Researcher: The target is a peptidase M60 domain-containing protein from Allacma fusca, possibly just one domain. Where is the site?

Modeller: Mainly on the helices and loops from E12 to P27 and S86 to R100, plus D65 to I69 and S112 to S114. Every structure and outcome here comes from prediction, with nothing measured in an assay.

Researcher: The target sequence is: MTPESYKVAVSEYISTGLDFNYWKSEPFLALMTYVQLQRAYGRTAFKQVFAKYRALPEEERPRNDQQKIDMWMTMFSRTVGEDLSSFLISWGHPVTDEARNSISDLPGSGLSMSDLLNH

The starting antibody Fv is: VH: QVQLVQSGSELKKPGASVKVSCKASGYTEDEVVLHWVRQAPGQGLEWMGWIFTGIDLQTYADDFKGRFVFSLDTSVSTAYLQISSLKAEDTAVYYCARIETGYPYREYWGQGTLVTVSS VL: DIVMTQSPLSLPVTPGEPASISCKSSQSLQAKYSNSNMLAWYLQKPGQSPQLLIYWNSNLASGVPDRFSGSGSGTDFTLKISRVEAEDVGVYYCKQKRESRAFGQGTKLEIK

Predicted starting complex, target first:
Amino acid sequence: MTPESYKVAVSEYISTGLDFNYWKSEPFLALMTYVQLQRAYGRTAFKQVFAKYRALPEEERPRNDQQKIDMWMTMFSRTVGEDLSSFLISWGHPVTDEARNSISDLPGSGLSMSDLLNH
Amino acid sequence: QVQLVQSGSELKKPGASVKVSCKASGYTEDEVVLHWVRQAPGQGLEWMGWIFTGIDLQTYADDFKGRFVFSLDTSVSTAYLQISSLKAEDTAVYYCARIETGYPYREYWGQGTLVTVSS
Amino acid sequence: DIVMTQSPLSLPVTPGEPASISCKSSQSLQAKYSNSNMLAWYLQKPGQSPQLLIYWNSNLASGVPDRFSGSGSGTDFTLKISRVEAEDVGVYYCKQKRESRAFGQGTKLEIK
């Protein structure tokens, strides 16, 4: 994906108002979100997060979209030691205040979607 | 609670310029999409474009390329719409609208600014 | 550009009765990889700014009473009010979010 092509894709997404249903409907937006996380924290962070998901008791697994959104944020944040809530919100993820508060002891990550637009 | 407060009404002659302000308060996220919407007297809503507050990036609808300029002053949390070479058909109420993507999804609208252009 | 067409343009209603507003788009508003539809509904009360009622066709915005609902898919959408109240008067707009963010021309709801 060229620099011009991901800038076009992000501009289209911004035009929707950073609507999360649009994000879910466009696989390349998810890819760019995850590329930023991989560049920041490496593949090891992803392996650790997936291992935590595999270890979840059945009754603690997320059952709906909101629980999945919140758990992805909190589990990844705890795994890397940095609060990713502002980063995921910059990507339009509708993280709840409850989930943000549950990891407010962590330092901010400094990551943002707009970092793709500055290069 | 987020509030958007716009500048007061303006009475202008054709050929003049006007600058409408939209000041935001009560928000927690610095990177949002802000839309400008026009409503001529007795008419429907017309989307003008957006500006992204994370960086100075904007898009204009085709009918608003040229004389209409969006800008930001982040030091005072204020967005601006400048209209140059005013025409009688620019007479309208101009709204700013801020999209926040956390849970729950919310949109905030300014109170509108009436710009009247008459000879 | 996607054209949004609303009907009726004027809708007089007796308080307590249901109301229904149609919105049709010239192109599908369904997202490519989901069943979700890129359509919103707004209400502009007399003398006020527009306010969001429904996003993605069926989700109520914060603070919107559950007597409002959205349905339909693809190119045909409907806003329903199960029991109209006096505070519901105003102009209703549909808005597509797929491109250029066009509004419909509006439906004025008023009490008979």

Numbering is sequential along each chain. Antibody residues carry VH or VL, and the rest are the target's.

The first variant is VH F52L with VL A31S/S34R/K97F. VH F52, in CDR-H2, rests on I14 and M113, while VL K97, in CDR-L3, salt-bridges D19.

Modeller: It underperforms the start in silico, with no reliable pose. Losing the salt bridge may contribute.

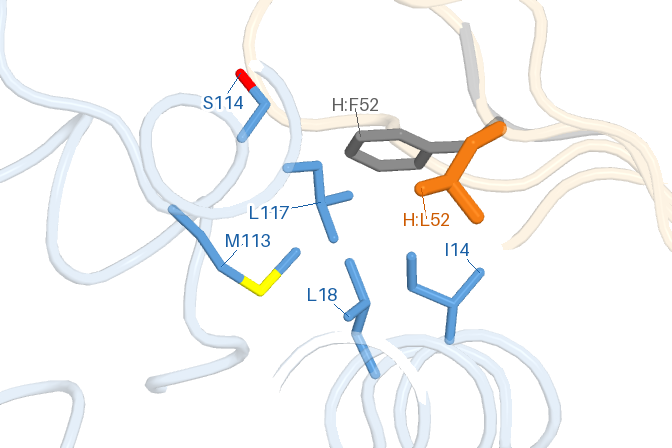
VH F52L near I14 and M113, with old side chains gray, new ones orange and target residues blue. Each close-up shows one of several predicted models, with close polar atoms joined by dashes; the text follows the consensus of the predictions, so the two can differ.

Researcher: What about VH E31R/I55V with VL A31V/R101H? VH E31, in CDR-H1, hydrogen-bonds to S112 and S114, and VL A31, in CDR-L1, grazes S25.

Modeller: This outperforms the start in silico and becomes the current lead. VH R31 lies against S90, and VL V31 reaches Y22. VH V55 still touches L117, and VL H101 keeps the hydrogen bond to the S15 backbone. Valine's added nonpolar surface may help, but no mutation is isolated.

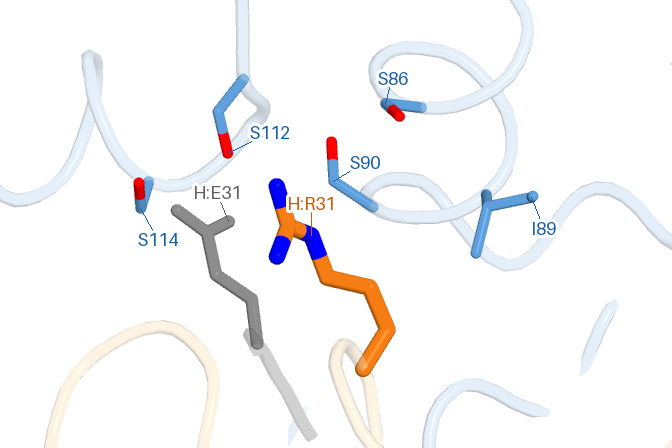
VH E31R near S90, S112 and S114.

Researcher: Next is VH Y27R/V33R/F52Q with VL Y33L. VH V33, in CDR-H1, covers G17 and L18, and VL Y33 leans on P27.

Modeller: It badly underperforms the current lead in silico and finds no dependable pose. Arginine may be too long to fit against G17.

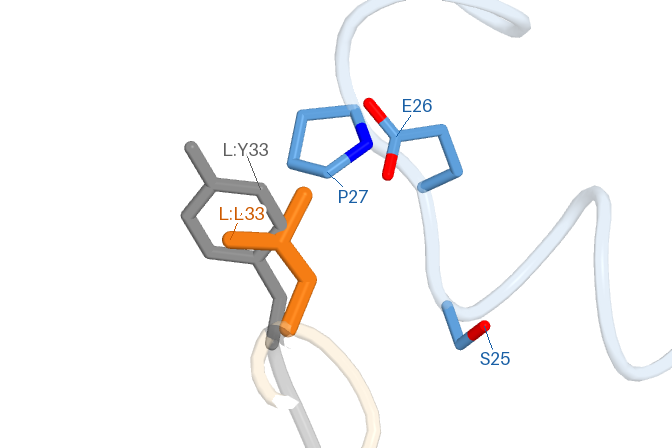
VL Y33L near S25, E26 and P27.

Researcher: And VH F52Y/Y105S with VL W56H/R98N? VL W56, in CDR-L2, hydrogen-bonds to D19 and also covers N21 and Y22.

Modeller: That underperforms in silico. VH Y52 touches I14, S114 and L117. VL H56 hydrogen-bonds to D19 and N21 but loses Y22, suggesting that tryptophan's broad ring matters.

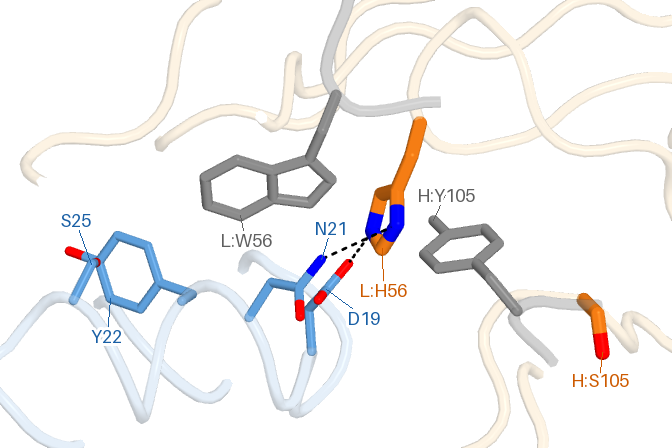
VL W56H and VH Y105S near D19, N21 and Y22.

Researcher: How about VH V55I/G102N/Y103T with framework mutation VL Y55R? VH Y103, in CDR-H3, hydrogen-bonds to K24 and contacts D65, I69 and P94.

Modeller: In silico, it underperforms. VH T103 hydrogen-bonds to Q66 and the P94 backbone, and VL R55 salt-bridges D19. These polar gains may not replace the ring's packing.

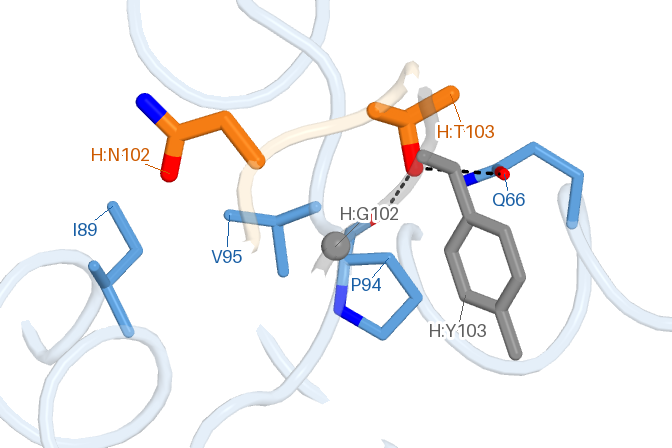
VH Y103T/G102N near Q66, I89 and P94.

Researcher: Take VH W50V/T101M/Y103V with VL W56R. VH W50, in CDR-H2, covers I14 and S15, and VH T101, in CDR-H3, hydrogen-bonds to the L18 and F20 backbone.

Modeller: It underperforms heavily in silico, and the pose is uncertain. Removing three aromatic rings and that hydroxyl probably strips too much from the interface.

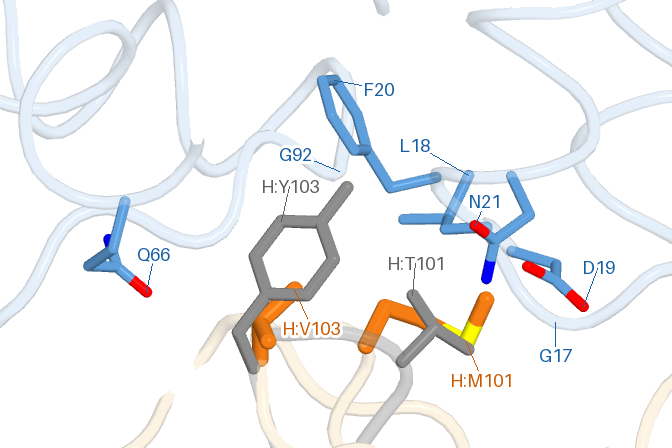
VH T101M/Y103V near L18, F20 and Q66.

Researcher: What of VH V33W/G54P/L57F with VL Y33E? In CDR-H2, VH G54 has no steady contact, and VH L57 brushes I14 and L117.

Modeller: This underperforms by a wide margin in silico, without a credible pose. Larger rings may crowd the site, and proline may distort the loop.

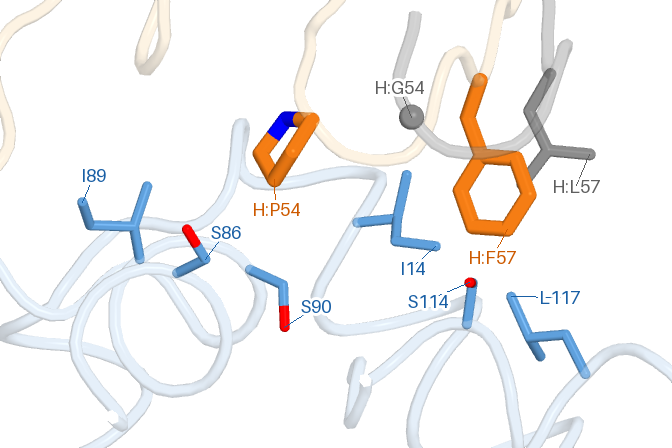
VH L57F/G54P near I14, S90 and L117.

Researcher: Now VH V33Q with VL E99L. The valine sits on G17 and L18, while the CDR-L3 glutamate has no lasting contact.

Modeller: It strongly outperforms the current lead in silico and replaces it. VH Q33 hydrogen-bonds to the G17 backbone, and VL L99 skims E12 and S15. The pose shifts, pairing VH D30 with R100 and VH R31 with D97. A slim amide plausibly suits glycine's exposed backbone, though either mutation could drive the shift.

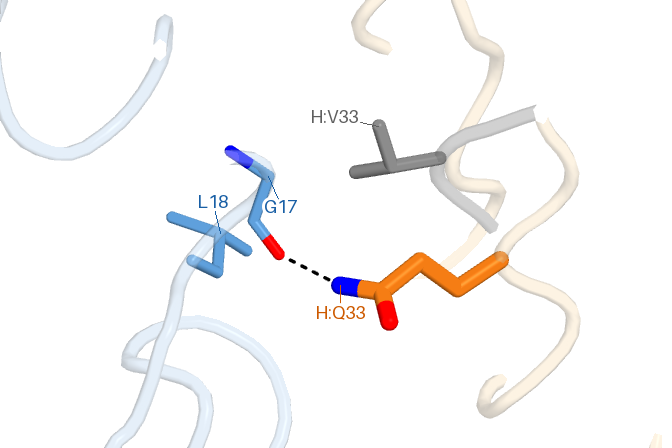
VH V33Q near G17 and L18.

Researcher: Then VH D30T with VL S100P? VH D30, in CDR-H1, contacts S86 and R100. The backbone of VL S100, in CDR-L3, hydrogen-bonds to S15.

Modeller: The pair underperforms sharply in silico, leaving no trustworthy pose. Threonine cannot form the salt bridge and proline lacks a backbone NH, so either could be responsible.

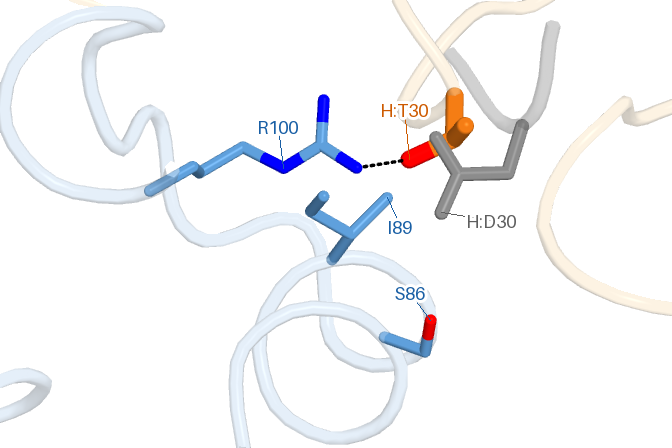
VH D30T near S86 and R100.

Researcher: Consider VH R31L/T59D/Y105E with VL S100G. VH R31 now engages I89, the V95 backbone and D97.

Modeller: It greatly underperforms in silico, with the pose unresolved. Leucine cannot make arginine's polar contacts, and VH E105 may be repelled by nearby D19.

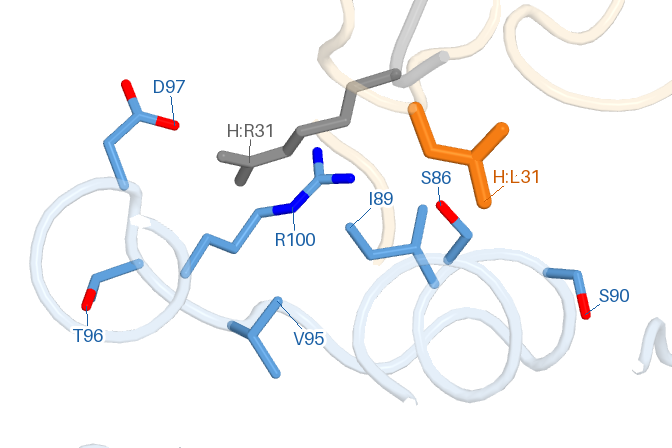
VH R31L near I89, V95 and D97.

Researcher: What about VH F52Y/T101S/Y103F with VL R98Y? VH F52 now rests on L18 and I89, VH T101 contacts D19 through N21, and VH Y103 only grazes Q66. VL R98, in CDR-L3, salt-bridges E12.

Modeller: This outperforms in silico and becomes the current lead. VH Y52 hydrogen-bonds to the I89 backbone, and VH S101 keeps a bond to the F20 backbone. VH F103 nestles against F20, D65, I69 and P94, while VL Y98 meets S15 and Y22. Fuller aromatic packing may explain the gain. VH F52Y appeared in an earlier losing variant, so its value may depend on the pose or the accompanying mutations.

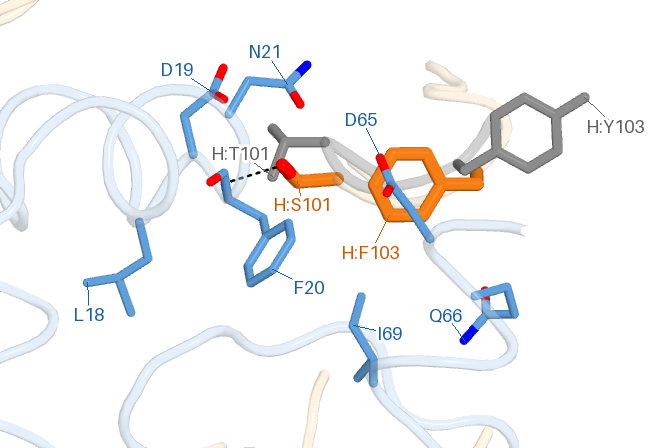
VH Y103F/T101S near F20, D65 and I69.

Researcher: Next, VH D30A/F103W with VL W56R/K97Y. These positions hold R100, the patch around I69, and D19.

Modeller: In silico it underperforms severely, and the pose moves. VH A30 loses R100, VH W103 loses D65 and I69, and VL Y97 trades D19 for T16. VL R56 salt-bridges D19, apparently too little compensation.

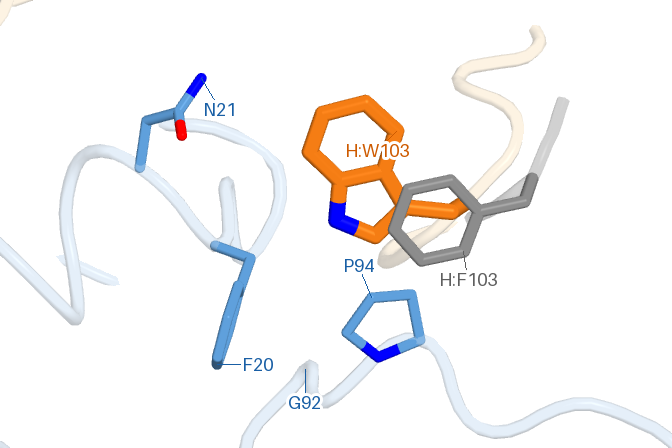
VH F103W near F20 and P94.

Researcher: And VH Y52F with VL Y33R/S34A/Y98N? These tyrosines contact L18 and I89, P27, and S15 and Y22, respectively.

Modeller: It underperforms greatly in silico. VH F52 loses the hydrogen bond to I89, and VL N98 loses Y22. Those losses probably outweigh the new salt bridge from VL R33 to E26.

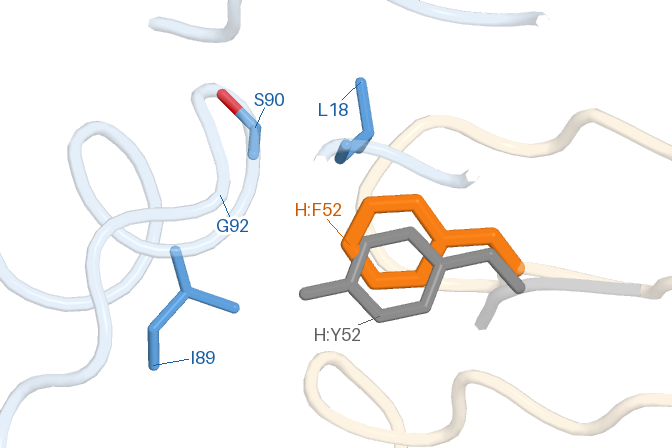
VH Y52F near L18 and I89.

Researcher: How about VH G54L with VL K97E? The glycine lies just beside I89 and S90, and the lysine pairs with D19.

Modeller: That underperforms steeply in silico. VH L54 touches I89, but VL E97 puts a negative charge beside D19. Repulsion is a likely cause, though the leucine may also contribute.

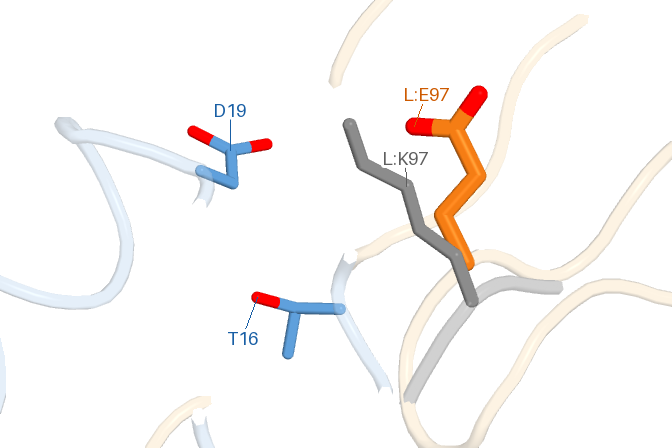
VL K97E near T16 and D19.

Researcher: Take VH G54R/S101A/Y105E with VL V31M. VH S101 bonds to the F20 backbone, and VL V31 fits against Y22, S25 and E26.

Modeller: It underperforms drastically in silico, with no convincing pose. Alanine lacks the bonding hydroxyl, and the longer side chains may not fit.

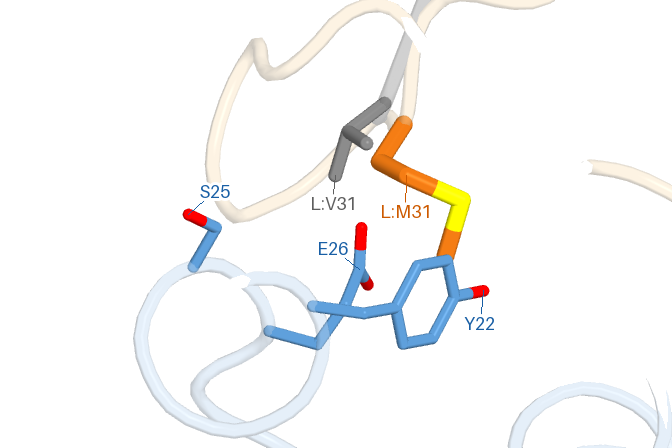
VL V31M near Y22, S25 and E26.

Researcher: What of VH D30T/S101A with VL K97E/H101P? The old residues bond to R100, F20, D19 and S15, respectively.

Modeller: No settled pose emerges, and it underperforms heavily in silico. Each mutation removes a polar anchor, so the losses probably add up.

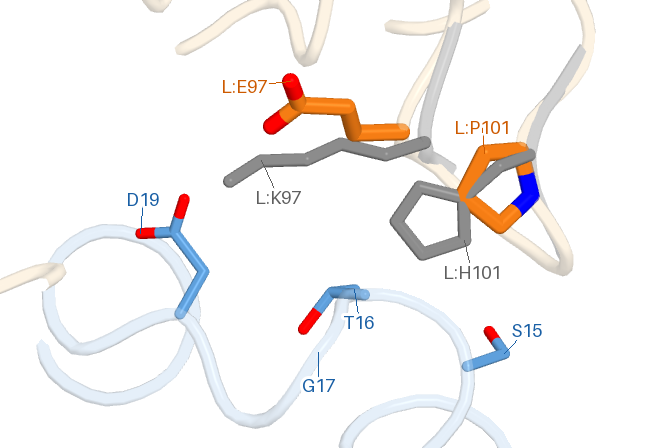
VL K97E/H101P near S15 and D19.

Researcher: And VH V55L with VL M38F? The CDR-H2 valine touches S90, M113 and S114, and the CDR-L1 methionine touches T16, D19 and Y22.

Modeller: This underperforms by a large margin in silico. Both positions keep their contacts and VH L55 adds I14, but VH S101 loses its F20 bond and VH Q33 its packing on G17. The extra bulk may nudge those anchors away.

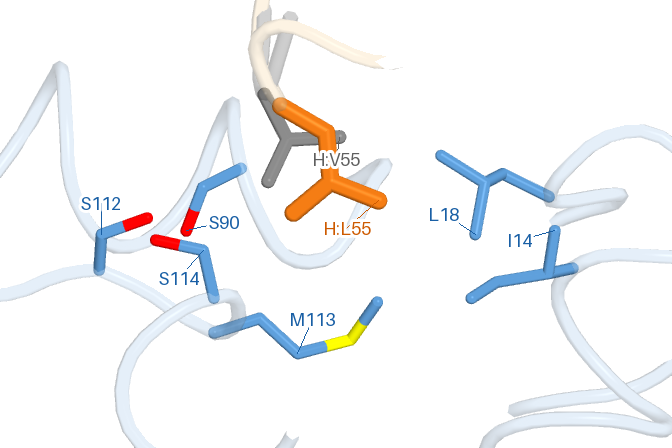
VH V55L near I14, S90 and M113.

Researcher: Which design is best overall?

Modeller: The one carrying VH E31R/V33Q/F52Y/I55V/T101S/Y103F and VL A31V/R98Y/E99L/R101H. It far outperforms the start in silico, with a confidently predicted interface.

Its sequence is: VH: QVQLVQSGSELKKPGASVKVSCKASGYTEDRVQLHWVRQAPGQGLEWMGWIYTGVDLQTYADDFKGRFVFSLDTSVSTAYLQISSLKAEDTAVYYCARIESGFPYREYWGQGTLVTVSS VL: DIVMTQSPLSLPVTPGEPASISCKSSQSLQVKYSNSNMLAWYLQKPGQSPQLLIYWNSNLASGVPDRFSGSGSGTDFTLKISRVEAEDVGVYYCKQKYLSHAFGQGTKLEIK

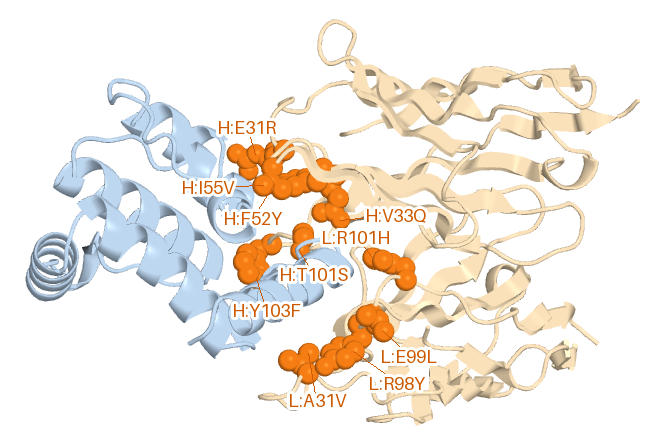
The final complex, with the target pale blue, the antibody pale orange and side chains that differ from the start as orange spheres.

Researcher: So what does this target want?

Modeller: The predictions favor complementary charges: VH D30 for R100, VH R31 for D97 and VL K97 for D19. They also favor hydrogen bonds to the target's backbone, from VH Q33 to G17, VH S101 to F20, VH Y52 to I89 and VL H101 to S15.

Aromatic rings supply much of the packing, with VH W50 over I14 and L18, VH F103 against F20, I69 and P94, VL W56 and VL Y98 on Y22, and VL Y33 on P27.

The predictions argue against acids near D19, trading those rings for polar contacts, and extra bulk at VH G54, VH V55, VL V31 or VL M38. Because the mutations came in groups, each of these preferences remains an inference.